A protein surface crowded with carboxylates is an awkward thing to bind. Those groups are comfortable in water, and a partner that covers them has to make up for the water it displaces. The site considered here, on a (2Fe-2S) ferredoxin domain-containing protein from a Chloroflexota bacterium, was mostly helical and rich in glutamate, with some basic and nonpolar residues mixed in.

The target sequence: MAKKTKTPKIKSHHRQLFVCMDGDCASSSKAKATRKALKRGLQAARKEEGIDHALCTGMECIGVCKGGPLVVVWPDGVWYHHVDEDVAERIVEEHIIGGEPVEDYIFYRIEGAQYLPEVDEDENA

The starting binder, a helical miniprotein of 87 residues: SERYREEFRRAFEEYYRRYRKEYGSNPDYQAFYREGREAIRRARSAEELFKRLAELARYYRRKDEEAQEYAYIMAIRMARVYRELRR

The predicted pose of the binder on its target:
Amino acid sequence: MAKKTKTPKIKSHHRQLFVCMDGDCASSSKAKATRKALKRGLQAARKEEGIDHALCTGMECIGVCKGGPLVVVWPDGVWYHHVDEDVAERIVEEHIIGGEPVEDYIFYRIEGAQYLPEVDEDENA
Amino acid sequence: SERYREEFRRAFEEYYRRYRKEYGSNPDYQAFYREGREAIRRARSAEELFKRLAELARYYRRKDEEAQEYAYIMAIRMARVYRELRR
């Protein structure tokens, strides 16, 4: 009988940011720079607030081959185009922390995506 | 309506003091502080003020590597203030 007693651990977070790494939409170096900028902003928020707002994950092509770097915000269902480092910082600051999506860079919203989880009050300290 | 200005001012000034020992002699740090104070004084809404401070912080992050600490973290703090005001 196989022994299976350990569950992986992950820090609490409220969102996940997916960065398209392998499409024709942008160079690998641009996608890497975008991912790094997103992670830097999230780490800064962790350092300042003690809150893990989002997990930032590189992913394979999402089926859109133009307008990269592309970033998808789950569970909000918001898809961003042309996310260079500046736009990445805006997404973290305005959308993830401030609660207002960066409207000018949205190209798709998943229909019916209405869930926006509340931040835990204990995490406000 | 003046509540947002006081909340932003309080956080901004606290934050300036936090980093003054480390970055107080840096001209870009001093310019960021002056321009941020002016933005707080001139703003006509919480949204306008938040977006202006965020834009200012992004400008200095591109100009000065040390601003990854003093400006970026301040932008994060300002975003938190803005979210709390909207509750």
């Amino acid at each position: 009988m196989a022994k299976k007693t350990k569950t992986p651990k992950i820090k609490s977070h409220h969102r996940q940011l997916f960065v398209c790494m392998d499409g024709d939409c942008a160079s690998s170096s641009k996608a890497k720079a975008t991912r790094k900028a997103l992670k830097r902003g999230l780490q800064a928020a962790r350092k300042e607030e003690g809150i893990d707002h989002a997990l930032c994950t590189g992913m394979e092509c999402i089926g859109v081959c133009k307008g990269g770097p592309l970033v998808v915000v789950w569970p909000d269902g918001v898809w961003y185009h042309h996310v260079d480092e500046d736009v990445a910082e805006r997404i973290v600051e305005e959308h993830i922390i401030g609660g207002e999506p960066v409207e000018d860079y949205i190209f798709y919203r998943i229909e019916g995506a209405q869930y926006l989880p509340e931040v835990d009050e204990d995490e406000n300290a | 309506s003046e509540r947002y200005r006081e909340e932003f001012r309080r956080a901004f000034e606290e934050y300036y003091r936090r980093y003054r020992k480390e970055y107080g002699s840096n001209p870009d740090y001093q310019a960021f502080y002056r321009e941020g104070r002016e933005a707080i004084r001139r703003a006509r809404s919480a949204e306008e003020l938040f977006k202006r401070l965020a834009e200012l912080a992004r400008y200095y992050r591109r100009k000065d590597e040390e601003a990854q600490e003093y400006a970026y973290i301040m932008a994060i703090r300002m975003a938190r203030v803005y979210r709390e005001l909207r509750r």

All structures, and all verdicts on whether a substitution strengthened, weakened or maintained binding, came from computation rather than measurement. Each design was built from and compared with the best one so far, called the reference.

The first design carried p.Arg61Glu, and its predicted binding was weaker. On the binder's third helix, Arg61 had formed salt bridges with target Glu89 and Glu93. Glutamate put a negative charge opposite those acids, a likely source of repulsion, and no reliable bound arrangement emerged.

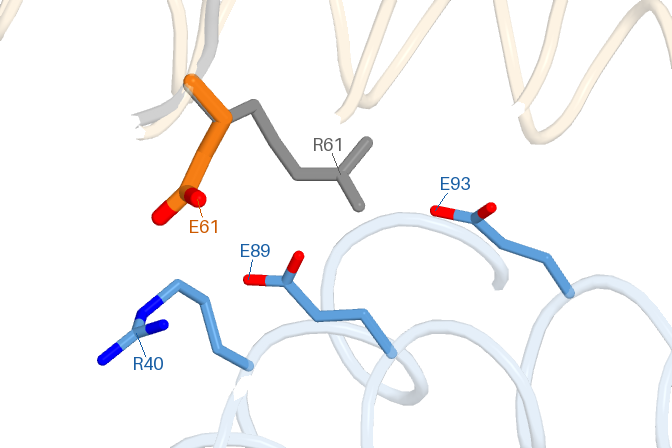
p.Arg61Glu laid onto the reference pose, with the old side chain in gray, the new one in orange and target Arg40, Glu89 and Glu93 in blue. Here and below, any dashes link polar atoms that lie close in one sampled model; a bond that most other predictions lack is treated as absent in the text.

One turn earlier, p.Arg58Met was expected to hurt. Binder Arg58 had paired with target Glu93 while lying against Arg90, a charge of its own sign. Methionine removed the possible repulsion but also the salt bridge, and the model could not place the binder with confidence.

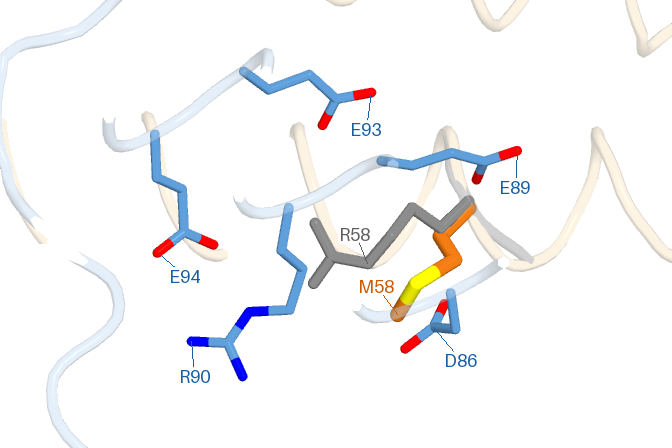
p.Arg58Met laid onto the reference pose, near target Asp86, Glu89, Arg90, Glu93 and Glu94.

The calculation disfavored p.Arg62Thr. Binder Arg62 had made a salt bridge with target Glu89, which a short, neutral threonine could not reproduce. The binding mode became uncertain.

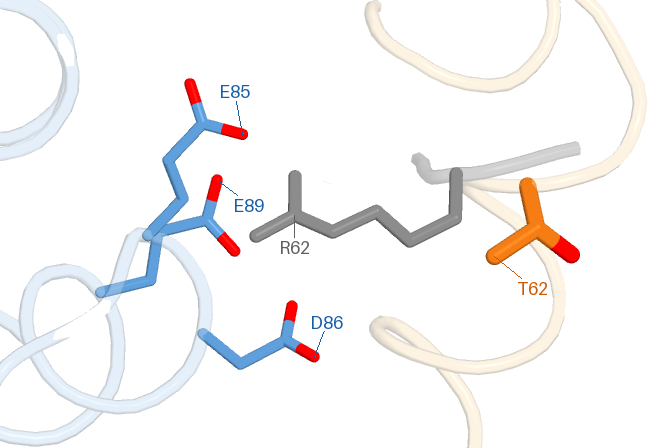
p.Arg62Thr beside target Glu85, Asp86 and Glu89.

With p.Arg61Asn, the binder was less likely to bind, by the model, and had no dependable pose. Asparagine brought no negative charge toward target Glu89 and Glu93, so repulsion could not explain both results at this position. The common factor appeared to be the loss of arginine's reach and positive charge.

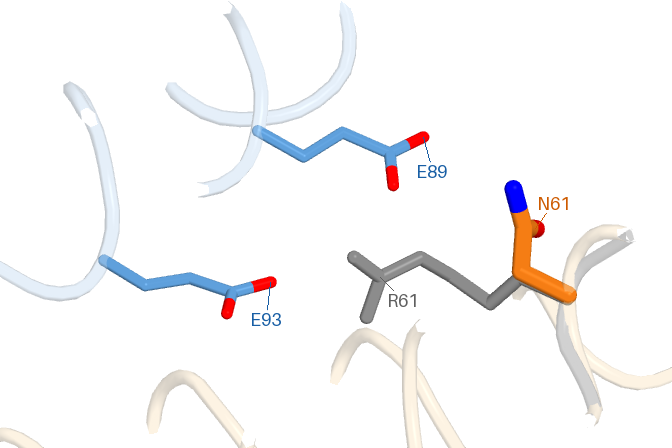
p.Arg61Asn laid onto the reference pose, facing target Glu89 and Glu93.

Next, p.Arg58Thr was predicted to be harmful, and it left the docking unresolved. Neither a long nonpolar side chain nor a small polar one had stood in for binder Arg58, suggesting that its attraction to target Glu93 outweighed any cost of sitting near Arg90.

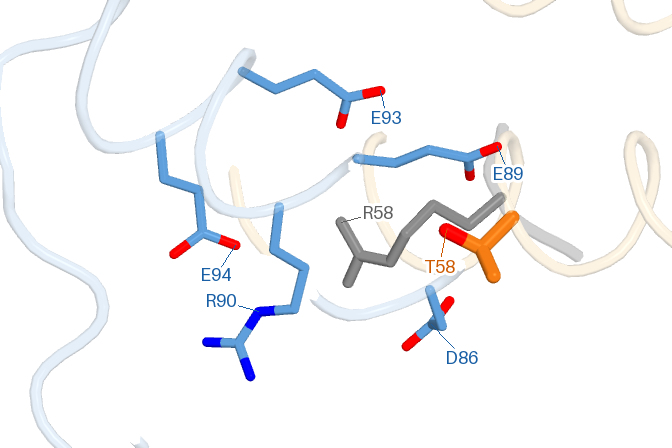
p.Arg58Thr laid onto the reference pose, near target Asp86, Glu89, Arg90, Glu93 and Glu94.

At the binder's C-terminus, p.Arg87Tyr weakened predicted binding. Arg87 had no consistent partner on the target, yet the tyrosine variant gave no trustworthy complex. The contacts did not explain this, though less positive charge near an acidic target may have mattered.

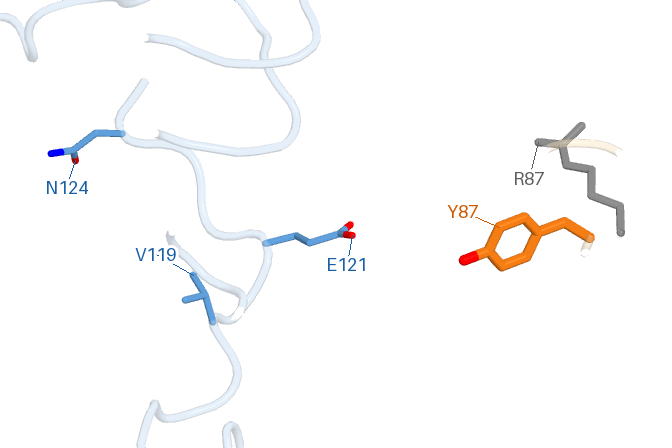
p.Arg87Tyr with target Val119, Glu121 and Asn124.

The substitution p.Ala54Arg made predicted binding much stronger. Alanine, on the binder's third helix, had only grazed target Glu93, whereas arginine reached Glu94 and formed a salt bridge, despite coming close to Arg90. Nearby, binder Arg58 left Arg90 and Glu93 to rest against Asp86, and binder Glu47 no longer sat close to target Glu100. Binder Glu22 also paired with target Lys47, and binder Gln68 hydrogen-bonded to Arg40. The gain probably reflected both the new ion pair and this wider resettling. This design became the reference.

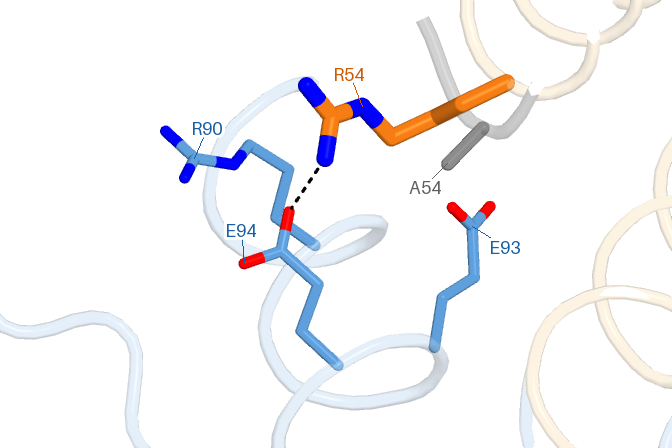
p.Ala54Arg among target Arg90, Glu93 and Glu94.

On the fourth helix, p.Arg80Met was strongly disfavored by the calculation. Binder Arg80 had formed a salt bridge with target Glu49 and leaned on Ile97. Methionine could in principle offer the nonpolar contact but not the charge, and no convincing pose was found.

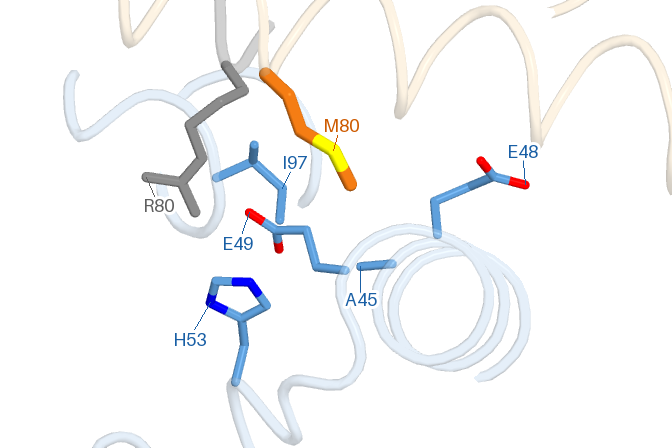
p.Arg80Met with target Ala45, Glu48, Glu49, His53 and Ile97.

Predicted binding was also much weaker with p.Arg80Tyr. The ring nestled against target Ala45, Glu49, Ile51, His53 and Ile97 and hydrogen-bonded to His53, while binder Arg87 found target Asp120. However, the salt bridge to Glu49 was gone, as was the one between binder Glu22 and target Lys47. Broader packing apparently did not replace the ion pair at position 80.

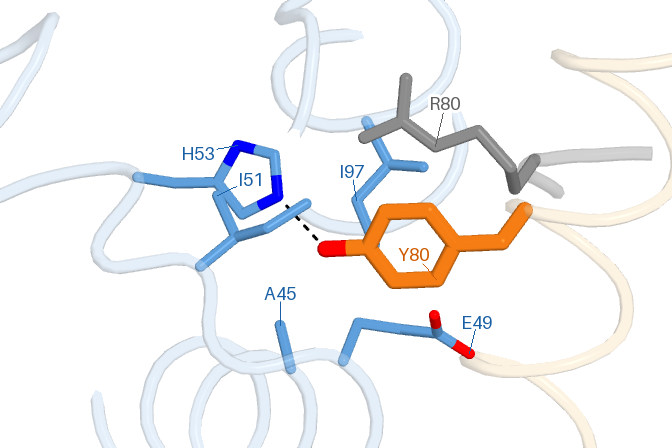
p.Arg80Tyr among target Ala45, Glu49, Ile51, His53 and Ile97.

On the first helix, p.Tyr19Leu was expected to hurt. Binder Tyr19 had hydrogen-bonded to target Glu48, but leucine, shorter and without a hydroxyl, kept no lasting contact. Binder Glu22 and Ile73 also lost touch with target Lys47, so this edge of the interface seemed to loosen.

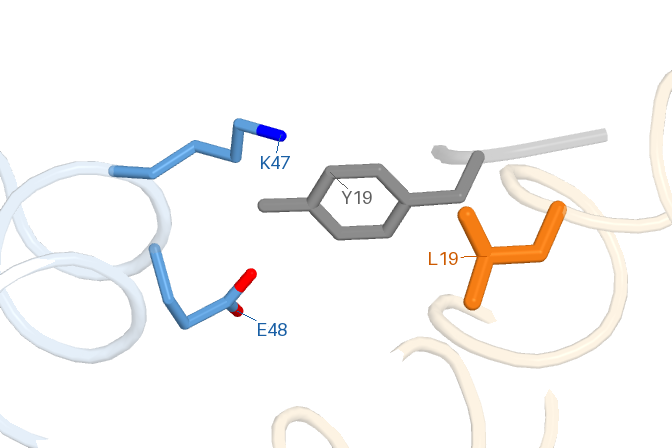
p.Tyr19Leu near target Lys47 and Glu48.

The design with p.Tyr82Trp was more likely to bind, by the model. Tyr82, on the binder's fourth helix, had touched target Glu100 at the start but had no stable contact in the current reference. Tryptophan hydrogen-bonded to that loop residue, presumably through its indole NH. Elsewhere, binder Arg58 moved from Asp86 to Arg90 and Glu94, and the Glu22 salt bridge lapsed, so the new hydrogen bond may have been only part of the reason. Trp82 joined Arg54 in the reference.

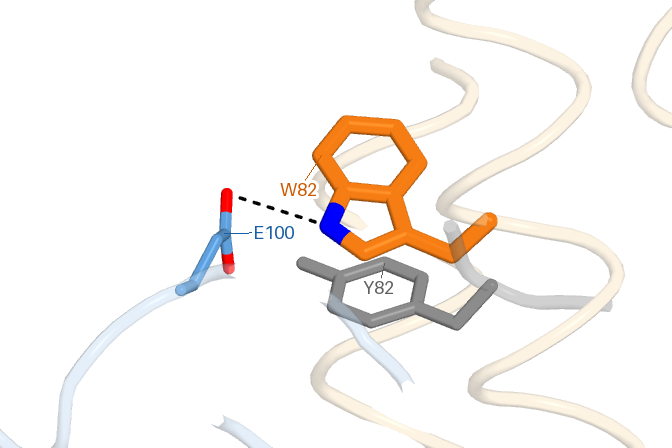
p.Tyr82Trp beside target Glu100.

By contrast, p.Arg87Gln was predicted to be very harmful. In this reference, the binder's terminal arginine formed a salt bridge with Glu123 in the target's acidic tail. Glutamine found no steady partner, and binder Arg58 traded Glu94 for Asp86. Together with the tyrosine result, this suggested that positive charge here was useful even without a fixed partner.

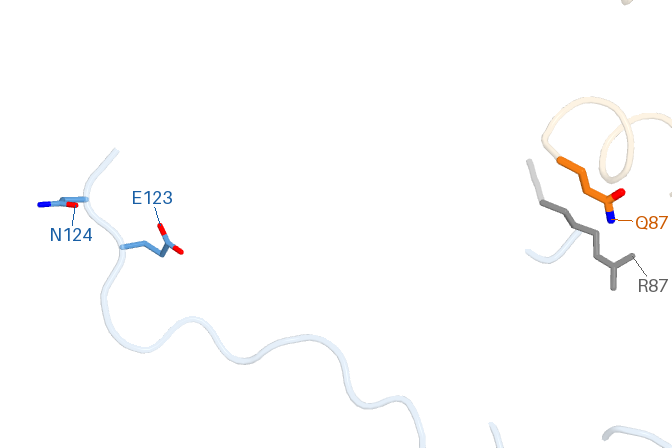
p.Arg87Gln near target Glu123 and Asn124.

With p.Arg54Asn, predicted binding fell sharply. Binder Arg54 had lain along target Glu94 and paired with its carboxylate, and without it the placement of the binder became doubtful. Like the original alanine, asparagine was probably too short as well as uncharged.

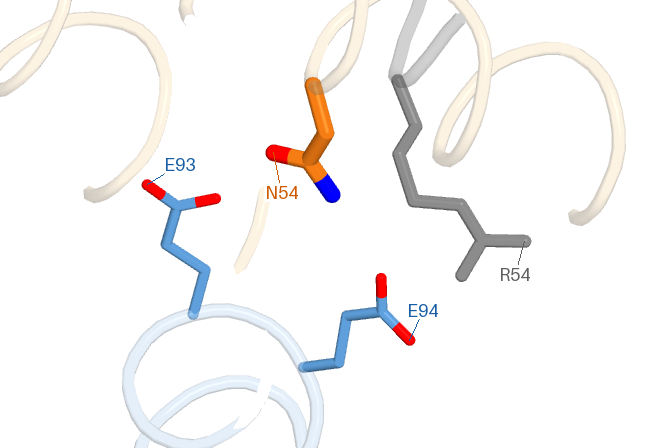
p.Arg54Asn opposite target Glu93 and Glu94.

The substitution p.Arg80Lys was expected to hurt badly. Lysine kept the charge with which binder Arg80 had engaged target Glu49, yet it yielded no well-defined complex. Charge alone therefore seemed insufficient. Arginine's longer reach and flat guanidinium group, which can donate hydrogen bonds to both oxygens of a carboxylate, may have been what suited this spot.

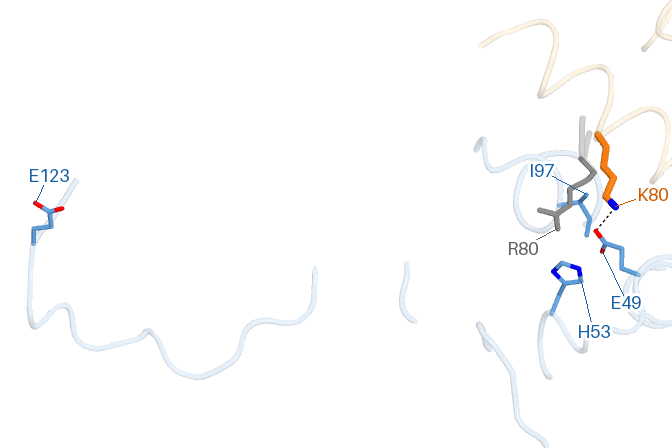
p.Arg80Lys with target Glu49, His53, Ile97 and Glu123.

The calculation disfavored p.Ala75Leu on the binder's fourth helix. Both side chains touched target Glu93, but with leucine present, binder Arg61 lost its salt bridge to that residue and binder Ala79 lost contact with it. Binder Arg54 picked up Glu93 instead. The extra bulk plausibly crowded an acid that was already well surrounded.

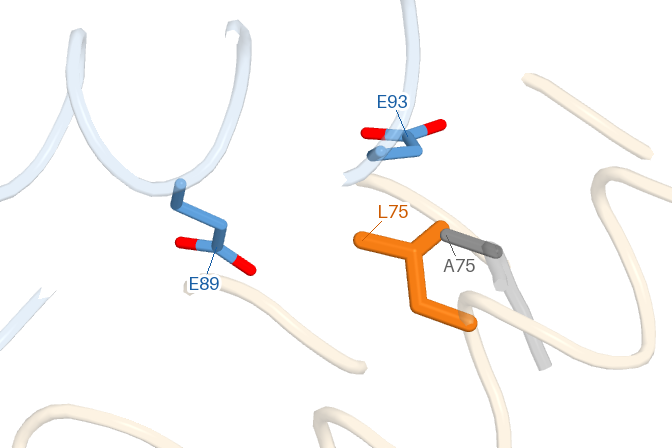
p.Ala75Leu against target Glu89 and Glu93.

The charge reversal p.Glu47Arg was predicted to be helpful. Glu47, on the binder's third helix, had been near target Glu100 in the starting design and made no regular contact in the reference. Arginine formed a salt bridge with Glu100, turning a potential repulsion into an attraction. Binder Arg58 also shifted from Arg90 and Glu94 to pair with Asp86. The reference now carried Arg47, Arg54 and Trp82.

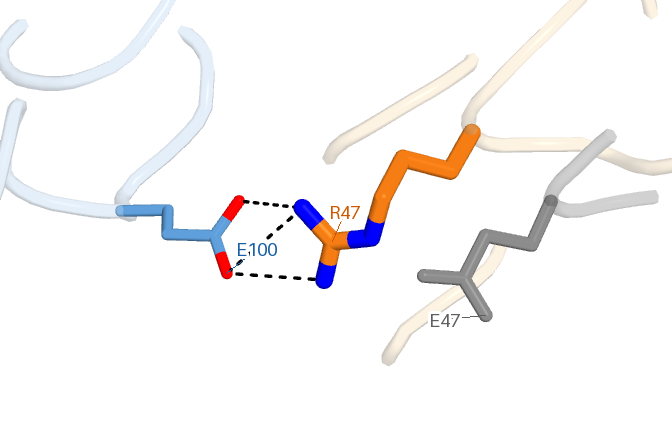
p.Glu47Arg beside target Glu100.

With p.Ala79Gly, the binder was far less likely to bind, by the model, and its position could not be pinned down. The methyl group of binder Ala79 had fitted against target Glu93 and Ile97. Glycine removed that contact and, being a poor helix former, may also have destabilized the fourth helix.

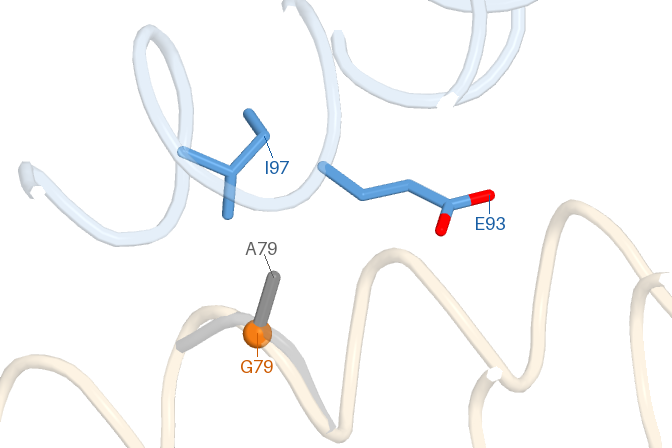
p.Ala79Gly facing target Glu93 and Ile97.

Predicted binding was much weaker with p.Arg80Ile. Isoleucine touched target Glu49 but could not form a salt bridge with it. Binder Arg83 also lost its hydrogen bond to the backbone of target Ile97, and binder Tyr19 lost its own to Glu48. New salt bridges from binder Arg18 and Arg54 apparently did not compensate. As with methionine, tyrosine and lysine, the missing guanidinium group was the likeliest cause.

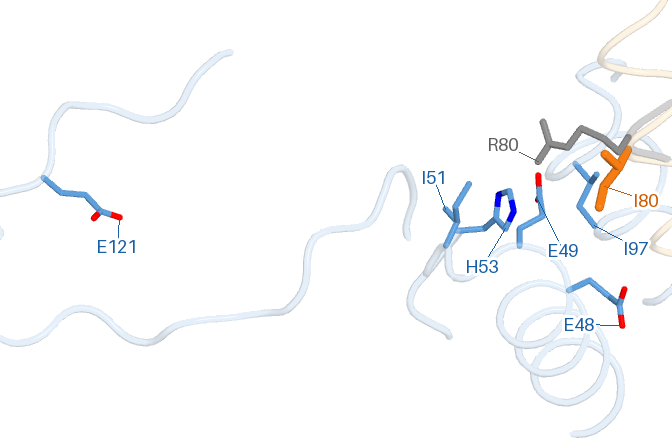
p.Arg80Ile with target Glu48, Glu49, Ile51, His53, Ile97 and Glu121.

The best design overall combined p.Glu47Arg, p.Ala54Arg and p.Tyr82Trp. Its interface was modelled with confidence, and its predicted binding was much stronger than that of the starting binder.

Its sequence: SERYREEFRRAFEEYYRRYRKEYGSNPDYQAFYREGREAIRRARSARELFKRLRELARYYRRKDEEAQEYAYIMAIRMARVWRELRR

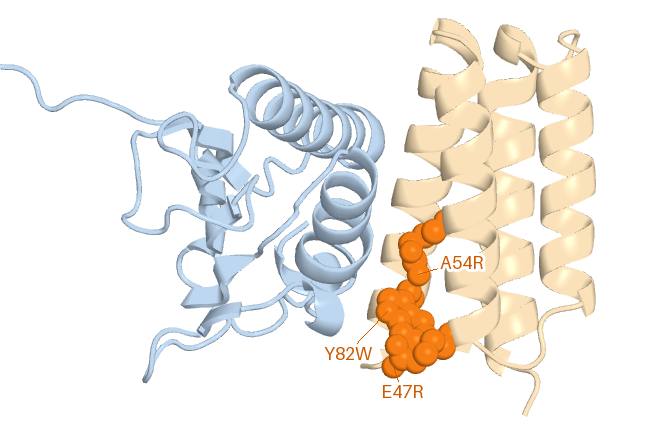
The final complex, with the target in pale blue, the binder in pale orange and the side chains that differ from the start as orange spheres.

Against this target, the predictions favored arginines positioned to meet the acids. On the binder's third helix, Arg47 met target Glu100, Arg54 met Glu94, Arg58 met Asp86, Arg61 met Glu89 and Glu93, and Arg62 met Asp86 and Glu89. On the fourth, Arg80 paired with Glu49, and no replacement tried, even lysine, came close. Arginine was preferred at the C-terminus too.

Between these charges, the calculation favored alanine at binder positions 75 and 79, close against target Glu93 and, for Ala79, Ile97. At the edges it preferred Tyr19, hydrogen-bonded to Glu48, and Trp82, which in the final model rested on Gly98 rather than bonding to Glu100. Binder Phe50, Tyr72 and Ile76 supplied further packing, and Arg83 and Arg86 bonded to the target backbone at Ile97 and Gly98, although none of these was varied. The predictions argued against placing acids opposite the target's glutamates, trading an ion-paired arginine for a neutral side chain however well it packed, adding bulk at position 75, or putting glycine at position 79.